An arginine on one of the target's helices marked the site, where it met both an aromatic ring and a carboxylate from the binder. The target was a winged helix-turn-helix domain-containing protein from Lactococcus, and the binder was an antibody Fv, numbered sequentially along each chain. All structures were computed, and the effects of mutations were inferred from those predictions rather than measured.

Target sequence: MIQRLKYSMIWIRNEVLMMGKISQSDRILQFIKEKGSITRLQAANEVGAFELSARIVELEREGYTFIKEPIKVKNRYGDTVRVMQYSLFGE

Starting design: VH: QVQLQQPGAELVKPGASVKLSCKASGYDFTSYYMNWVKQRPGQGLEWIGNIRVVIELPNYNERFKSKATLTVDTSSSTAYMQLSSLTSDDSAVYYCARSEDGDMLMDYWGQGTLVTVSA VL: EIVMTQAAPSVPVTPGESVSISCRSSKSLLFLDGDDQLYWFLQRPGQSPQLLIYRASNRFSGVPDRFSGSGSGTAFTLRISRVEAEDVGVYYCLQKLELPYTFGAGTKLELK

A model of the two together, with the target as the first chain:
Amino acid sequence: MIQRLKYSMIWIRNEVLMMGKISQSDRILQFIKEKGSITRLQAANEVGAFELSARIVELEREGYTFIKEPIKVKNRYGDTVRVMQYSLFGE
Amino acid sequence: QVQLQQPGAELVKPGASVKLSCKASGYDFTSYYMNWVKQRPGQGLEWIGNIRVVIELPNYNERFKSKATLTVDTSSSTAYMQLSSLTSDDSAVYYCARSEDGDMLMDYWGQGTLVTVSA
Amino acid sequence: EIVMTQAAPSVPVTPGESVSISCRSSKSLLFLDGDDQLYWFLQRPGQSPQLLIYRASNRFSGVPDRFSGSGSGTAFTLRISRVEAEDVGVYYCLQKLELPYTFGAGTKLELK
């Protein structure tokens, strides 16, 4: 029990130290590498990025090429909405 | 003072691998990309790839994807490039060069490592 | 992949003359923000490349004002006024619009 708490506190401290260095664009790239693609709903809910299209333009300026594909998803009210899905070209 | 320190030379045998180092100092290593560039003797520059240091995410030129592996060690502020299955075509100078995310300036370059592949 | 073309492999010059070095891309380098993603480097004999011009027309810190960049889209020019002996070397253009980044083949500036 004491050993498990010590490791948990070390992990929390390391996570806090890294939070200021990892940008929303970094987290978007990590998400795409892990999950294959991202939408603005996933960016807001899972990454905390509320301006996905702006972050994508910033990444495009760094040379990334995205495949941009409209898809249909259900919102929290059950309505079908169209959102842009982004994935990396050459993946 | 920003510095990128590379060993001057590496002599290696065909078929072997070599791991080239680029030690960074004078700036926040994790806030930048590290780029790697090849130059054969008397020839031009080729971009091999880069690595987004903070998340350790490499990008490769397809021509080098089976040859080069890019890594970093953030605790020592050192970028690495491993070259595998060496042939005489791999004999070249290999530069590291940082670039800012955002502006993407390749503003500081290492002095290069001369790799010589000799039987 | 974007192909970068520097048509002249070398340019001889007399000190004090002005010269222009051309670079063309196979695709427009103009990005959505209005900037061309085109960069110029100088490699002096026995040295690492050094940045001269970023985003087509901006001089990097410490670069003399005799160096200037111009052009947009697919055609770019580096101009060197009043060439000095220290300007001898190979000049490379680089595109950073999209991965993989690609260099031109270089233009060697030689004193007559």

That arginine, target Arg61, formed a salt bridge with light Asp33 and lay against light Phe31. Heavy Tyr33, heavy Asn59 and light Leu99 engaged the adjoining target stretch from Glu62 to Tyr64. Heavy CDR2 also covered the target helix bearing Asp26 and Leu29, while heavy Thr30 reached target Lys21. Each variant was compared with its parent, the best design up to that point.

The first variant changed light Phe31 to Thr and light Glu98 to Gln. Its predicted binding strength was far lower than the parent's. The phenyl ring had rested on target Val57, Glu60 and Arg61, whereas threonine found no lasting partner. Light residue 98 stayed at the margin, so the missing ring seemed the likelier cause.

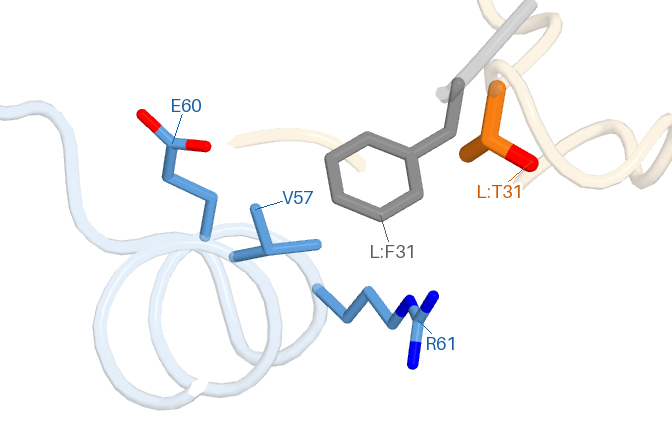
Light Phe31 to Thr beside target Val57, Glu60 and Arg61, with the old side chain gray, the new one orange and target residues blue. Dashes in these pictures mark polar contacts in a single prediction; the text follows the consensus of the predictions, so the two can differ.

Introduced together, heavy Asp103 to Ser, light Phe31 to Tyr, light Asp33 to Glu and light Leu99 to Asp severely compromised the modelled affinity. No reliable pose emerged, leaving the new contacts unknown. Possible costs included a disturbed salt bridge to target Arg61 and a charge where leucine had covered target Gly63 and Tyr64.

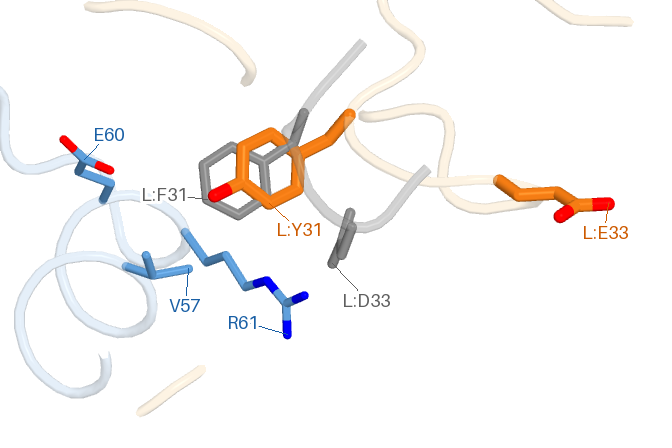
Light Phe31 to Tyr and light Asp33 to Glu near target Val57, Glu60 and Arg61.

When the binder took on light Glu98 to Gln and light Leu99 to Met, its predicted engagement with the target was enhanced. Like leucine, methionine lay against target Gly63 and Tyr64 and shared a main-chain hydrogen bond with Gly63, while glutamine remained peripheral. These unchanged contacts did not explain the gain. Both mutations were carried forward.

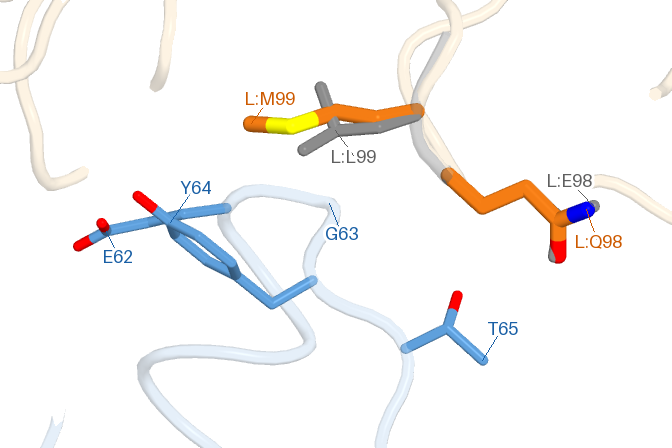
Light Leu99 to Met and light Glu98 to Gln alongside target Glu62, Gly63, Tyr64 and Thr65.

With heavy Thr30 to Val and heavy Asp103 to Glu, the computed affinity stayed about level, and the parent was retained. Valine traded a hydrogen bond to target Lys21 for nonpolar contact with Met18 and Lys21, perhaps an even exchange. Either acid at heavy position 103 only grazed target Arg61.

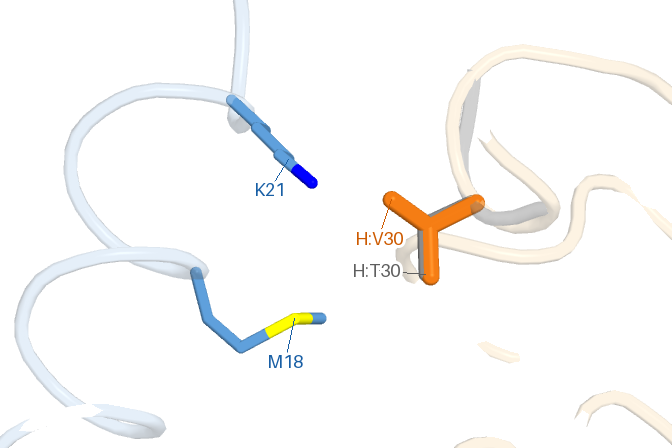
Heavy Thr30 to Val near target Met18 and Lys21, with the old binder superimposed on the new pose.

Once the binder acquired heavy Asp28 to Trp, heavy Arg52 to Ala, heavy Gly102 to Asn and light Phe31 to Asp, the complex was expected to be much less stable. The variant could not be placed with confidence. In the parent, heavy Asp28 had paired with target Lys21, and heavy Arg52 with target Asp26 and Glu62. Removing those charges along with the light Phe31 ring probably undermined several parts of the site at once.

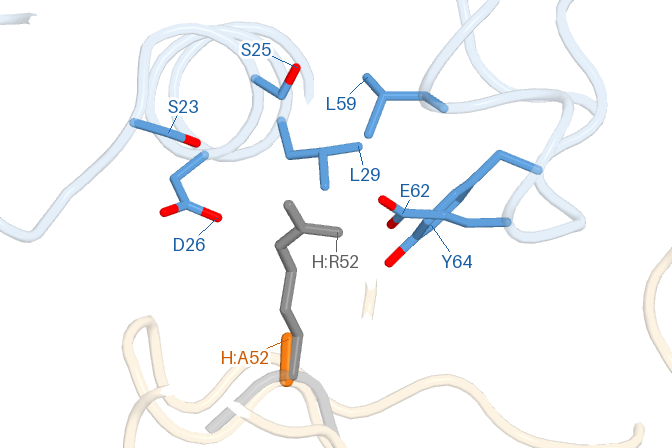
Heavy Arg52 to Ala near target Asp26, Leu29 and Glu62, with the variant superimposed on the earlier design's pose.

For light Asp33 to Thr with light Met99 to Ala, predicted binding was far weaker than for the parent. The pose was again uncertain. Threonine could not reproduce the salt bridge to target Arg61, and alanine offered little surface to target Gly63 and Tyr64, so either loss may have contributed.

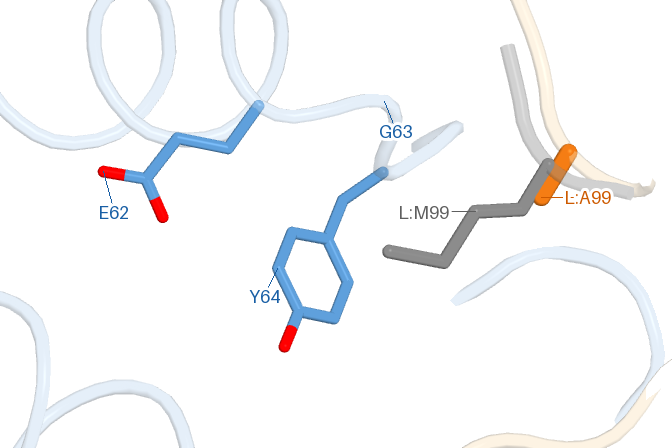
Light Met99 to Ala near target Glu62, Gly63 and Tyr64, with the variant overlaid on the earlier design's pose.

Combining heavy Tyr33 to Ala, heavy Ile55 to Leu, heavy Asn59 to Met and light Phe31 to Tyr sharply reduced the modelled affinity. The leucine and tyrosine kept their predecessors' partners, and the tyrosine added a hydrogen bond to target Glu60. However, heavy residue 33 lost its hydrogen bonds to target Glu62 and Tyr64, and heavy residue 59 lost its bond to Tyr64. This polar network was the more plausible source of the decline.

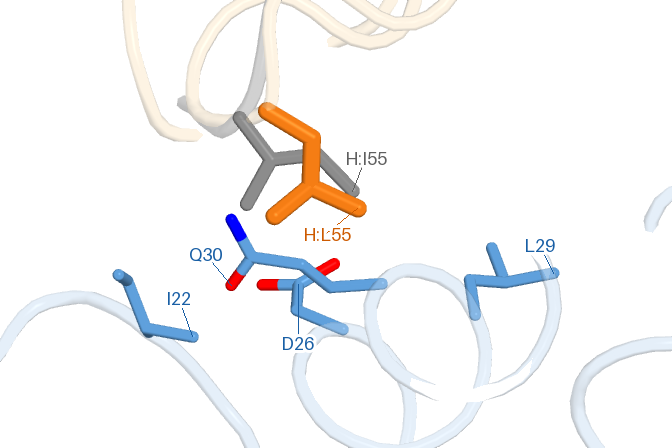
Heavy Ile55 to Leu among target Ile22, Asp26, Leu29 and Gln30.

When light Phe31 to Asp was paired with light Gln98 to Thr, engagement was predicted to be impaired. Light residue 98 still only skirted target Gly63 and Thr65. Aspartate, like the earlier threonine at light position 31, made no persistent contact, suggesting that a short polar side chain could not replace the ring.

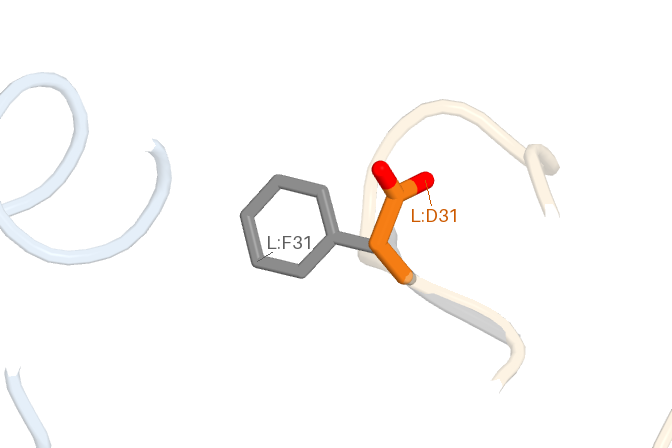
Light Phe31 to Asp, with the old binder overlaid on the new pose and no target residue near enough to draw.

The next variant carried heavy Glu56 to Ser, heavy Gly102 to Lys, heavy Leu105 to Lys and light Tyr101 to Phe. Its computed affinity rose above the parent's. Lacking the hydroxyl, light Phe101 gave up a hydrogen bond to the target Glu62 backbone and settled against Gly63. Heavy residue 102 lost its backbone bond to target Arg61, while heavy residues 56 and 105 stayed out of contact. Elsewhere, heavy Thr30 reached target Met18 and heavy Ile55 reached target Ile22, but heavy Arg52 released target Leu29 and Glu62. Added nonpolar contact may have outweighed the losses, though no single mutation could be credited. All four passed into the new parent.

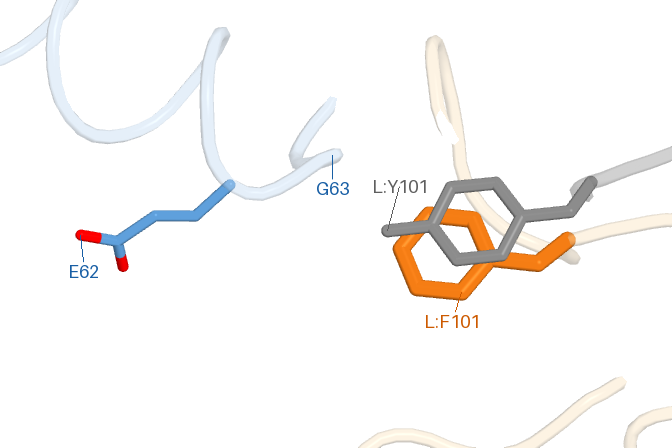
Light Tyr101 to Phe beside target Glu62 and Gly63.

After heavy Ser31 to Asp, heavy Leu57 to Phe, heavy Glu100 to Asp and heavy Asp101 to Thr, the complex was expected to be more stable. Heavy Asp31 gained a salt bridge to target Lys21, and the larger heavy Phe57 extended from target Leu29 and Lys33 to Tyr64. Heavy Thr101 lay against target Glu62, possibly relieving repulsion between acids, while heavy Asp100 made no lasting contact. Target Arg61 gained a salt bridge from light Asp35 and a backbone hydrogen bond from heavy Lys102, although the like charge of light Arg55 also came close. The contributions could not be separated, and this variant became the parent.

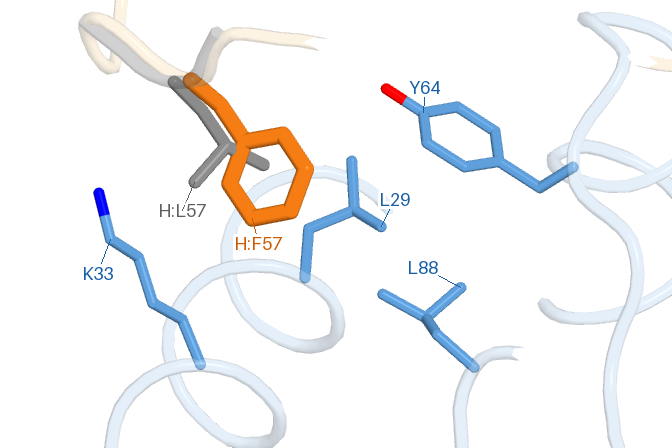
Heavy Leu57 to Phe among target Leu29, Lys33, Tyr64 and Leu88.

With heavy Tyr33 to Ile, heavy Phe57 to Trp, light Leu32 to Asp and light Phe101 to Val, predicted binding strength was much lower. Isoleucine could not hydrogen-bond to target Glu62 or Tyr64, and tryptophan left Tyr64 while picking up target Gln30 and Leu88. The light mutations also gave up contact with target Val57 and Gly63, so the damage was plausibly shared.

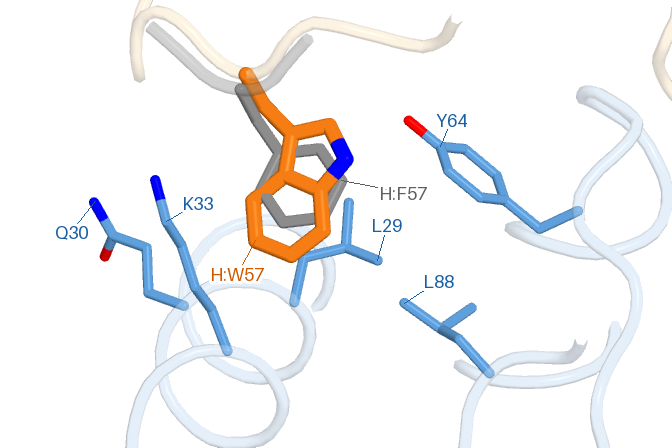
Heavy Phe57 to Trp with target Leu29, Gln30, Lys33, Tyr64 and Leu88.

Introduced as a pair, heavy Tyr33 to Ser and heavy Ile55 to Val compromised the modelled affinity. Serine retained a hydroxyl but apparently lacked the reach to use it. Valine no longer met target Leu29, and heavy Phe57 slipped from target Tyr64. Heavy Arg52 regained target Leu29 and Glu62, which seemingly did not compensate.

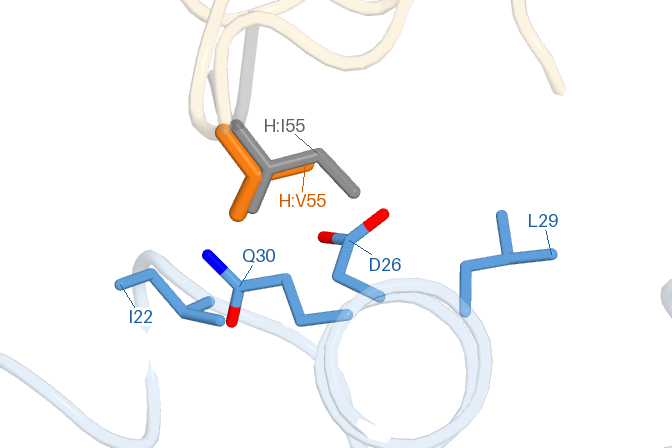
Heavy Ile55 to Val near target Ile22, Asp26, Leu29 and Gln30.

When the binder took on heavy Tyr33 to Gln and heavy Arg52 to Tyr, its predicted engagement was impaired. Glutamine merely brushed target Glu62. The new tyrosine hydrogen-bonded to that glutamate and lay against target Leu29 and Tyr64, but the salt bridge to target Asp26 was gone. A nearby tyrosine thus appeared insufficient to replace the original pair.

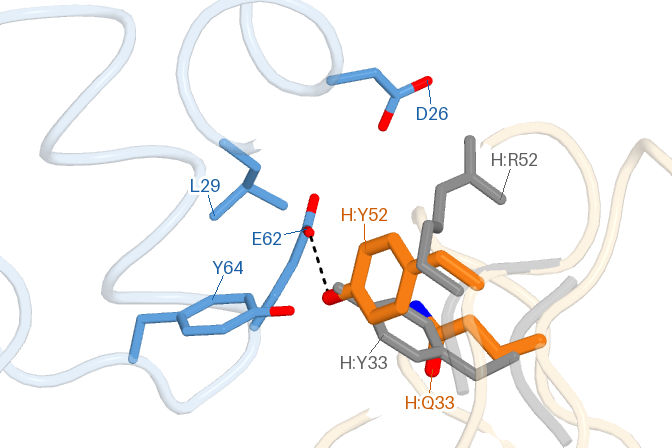
Heavy Arg52 to Tyr and heavy Tyr33 to Gln beside target Asp26, Leu29, Glu62 and Tyr64.

For light Leu32 to Pro, light Asp36 to Asn, light Gln98 to Lys and light Met99 to Leu, the computed affinity stayed roughly level, and the parent was kept. Leucine preserved methionine's contacts, and light residues 36 and 98 remained outside the interface or at its edge. Proline's withdrawal from target Val57 seemed tolerable here, as did the loss of the bond between heavy Lys102 and target Arg61.

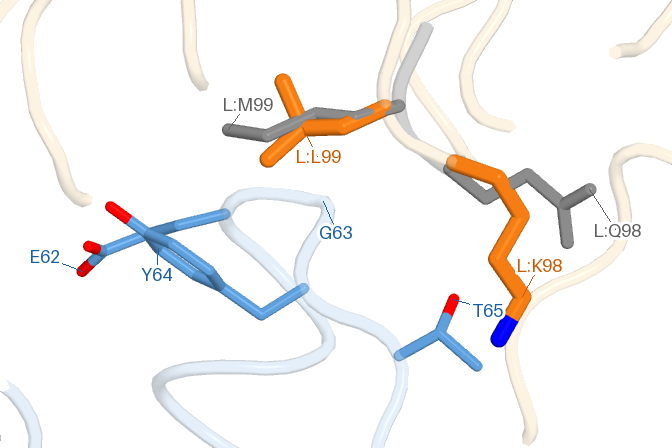
Light Met99 to Leu and light Gln98 to Lys alongside target Glu62, Gly63, Tyr64 and Thr65.

Given heavy Ile55 to Pro, heavy Asn59 to Ser, light Phe31 to Arg and light Arg55 to Met, the complex was expected to be far less stable. Proline lost target Ile22 and Leu29, and serine scarcely reached target Tyr64. Light Arg31 bonded to the target Glu60 backbone but abandoned Val57. Methionine removed one positive charge near target Arg61, yet the new arginine supplied another, and the salt bridge from light Asp35 disappeared. Any relief was presumably overwhelmed.

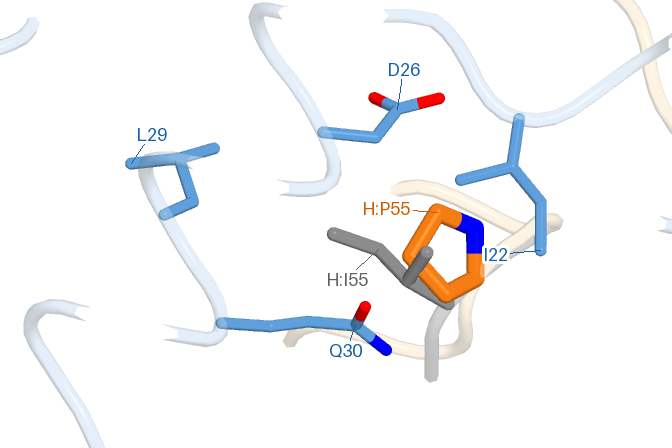
Heavy Ile55 to Pro among target Ile22, Asp26, Leu29 and Gln30.

The best design overall was the variant that introduced heavy Asp31, Phe57, Asp100 and Thr101. It inherited heavy Ser56, Lys102 and Lys105 together with light Gln98, Met99 and Phe101. Its interface was modelled with confidence, and its predicted binding far exceeded that of the starting design.

Final design: VH: QVQLQQPGAELVKPGASVKLSCKASGYDFTDYYMNWVKQRPGQGLEWIGNIRVVISFPNYNERFKSKATLTVDTSSSTAYMQLSSLTSDDSAVYYCARSDTKDMKMDYWGQGTLVTVSA VL: EIVMTQAAPSVPVTPGESVSISCRSSKSLLFLDGDDQLYWFLQRPGQSPQLLIYRASNRFSGVPDRFSGSGSGTAFTLRISRVEAEDVGVYYCLQKLQMPFTFGAGTKLELK

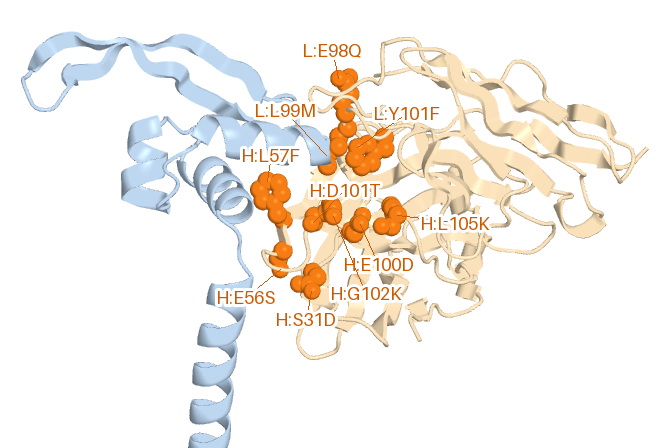
The whole final complex, with the target pale blue, the binder pale orange and side chains that differ from the start as orange spheres.

Although mutations were never tested singly, the predictions consistently favored tyrosine at heavy position 33, spanning target Glu62 and Tyr64, with heavy Asn59 in support. Along the target helix from Asp26 to Lys33, they favored a positive heavy Arg52, a branched hydrophobic heavy Ile55 and an aromatic heavy Phe57. Around target Arg61 they preferred light Phe31 with aspartates at light positions 33 and 35, while heavy Asp28 and Asp31 complemented target Lys21. The target loop at Gly63 and Tyr64 suited methionine or leucine at light position 99, with a ring at light position 101. Peripheral sites such as light 98 appeared more permissive. The predictions disfavored combinations that replaced heavy Tyr33 or light Phe31, removed the charged partners of target Asp26 or Arg61, or put a small or acidic side chain at light position 99.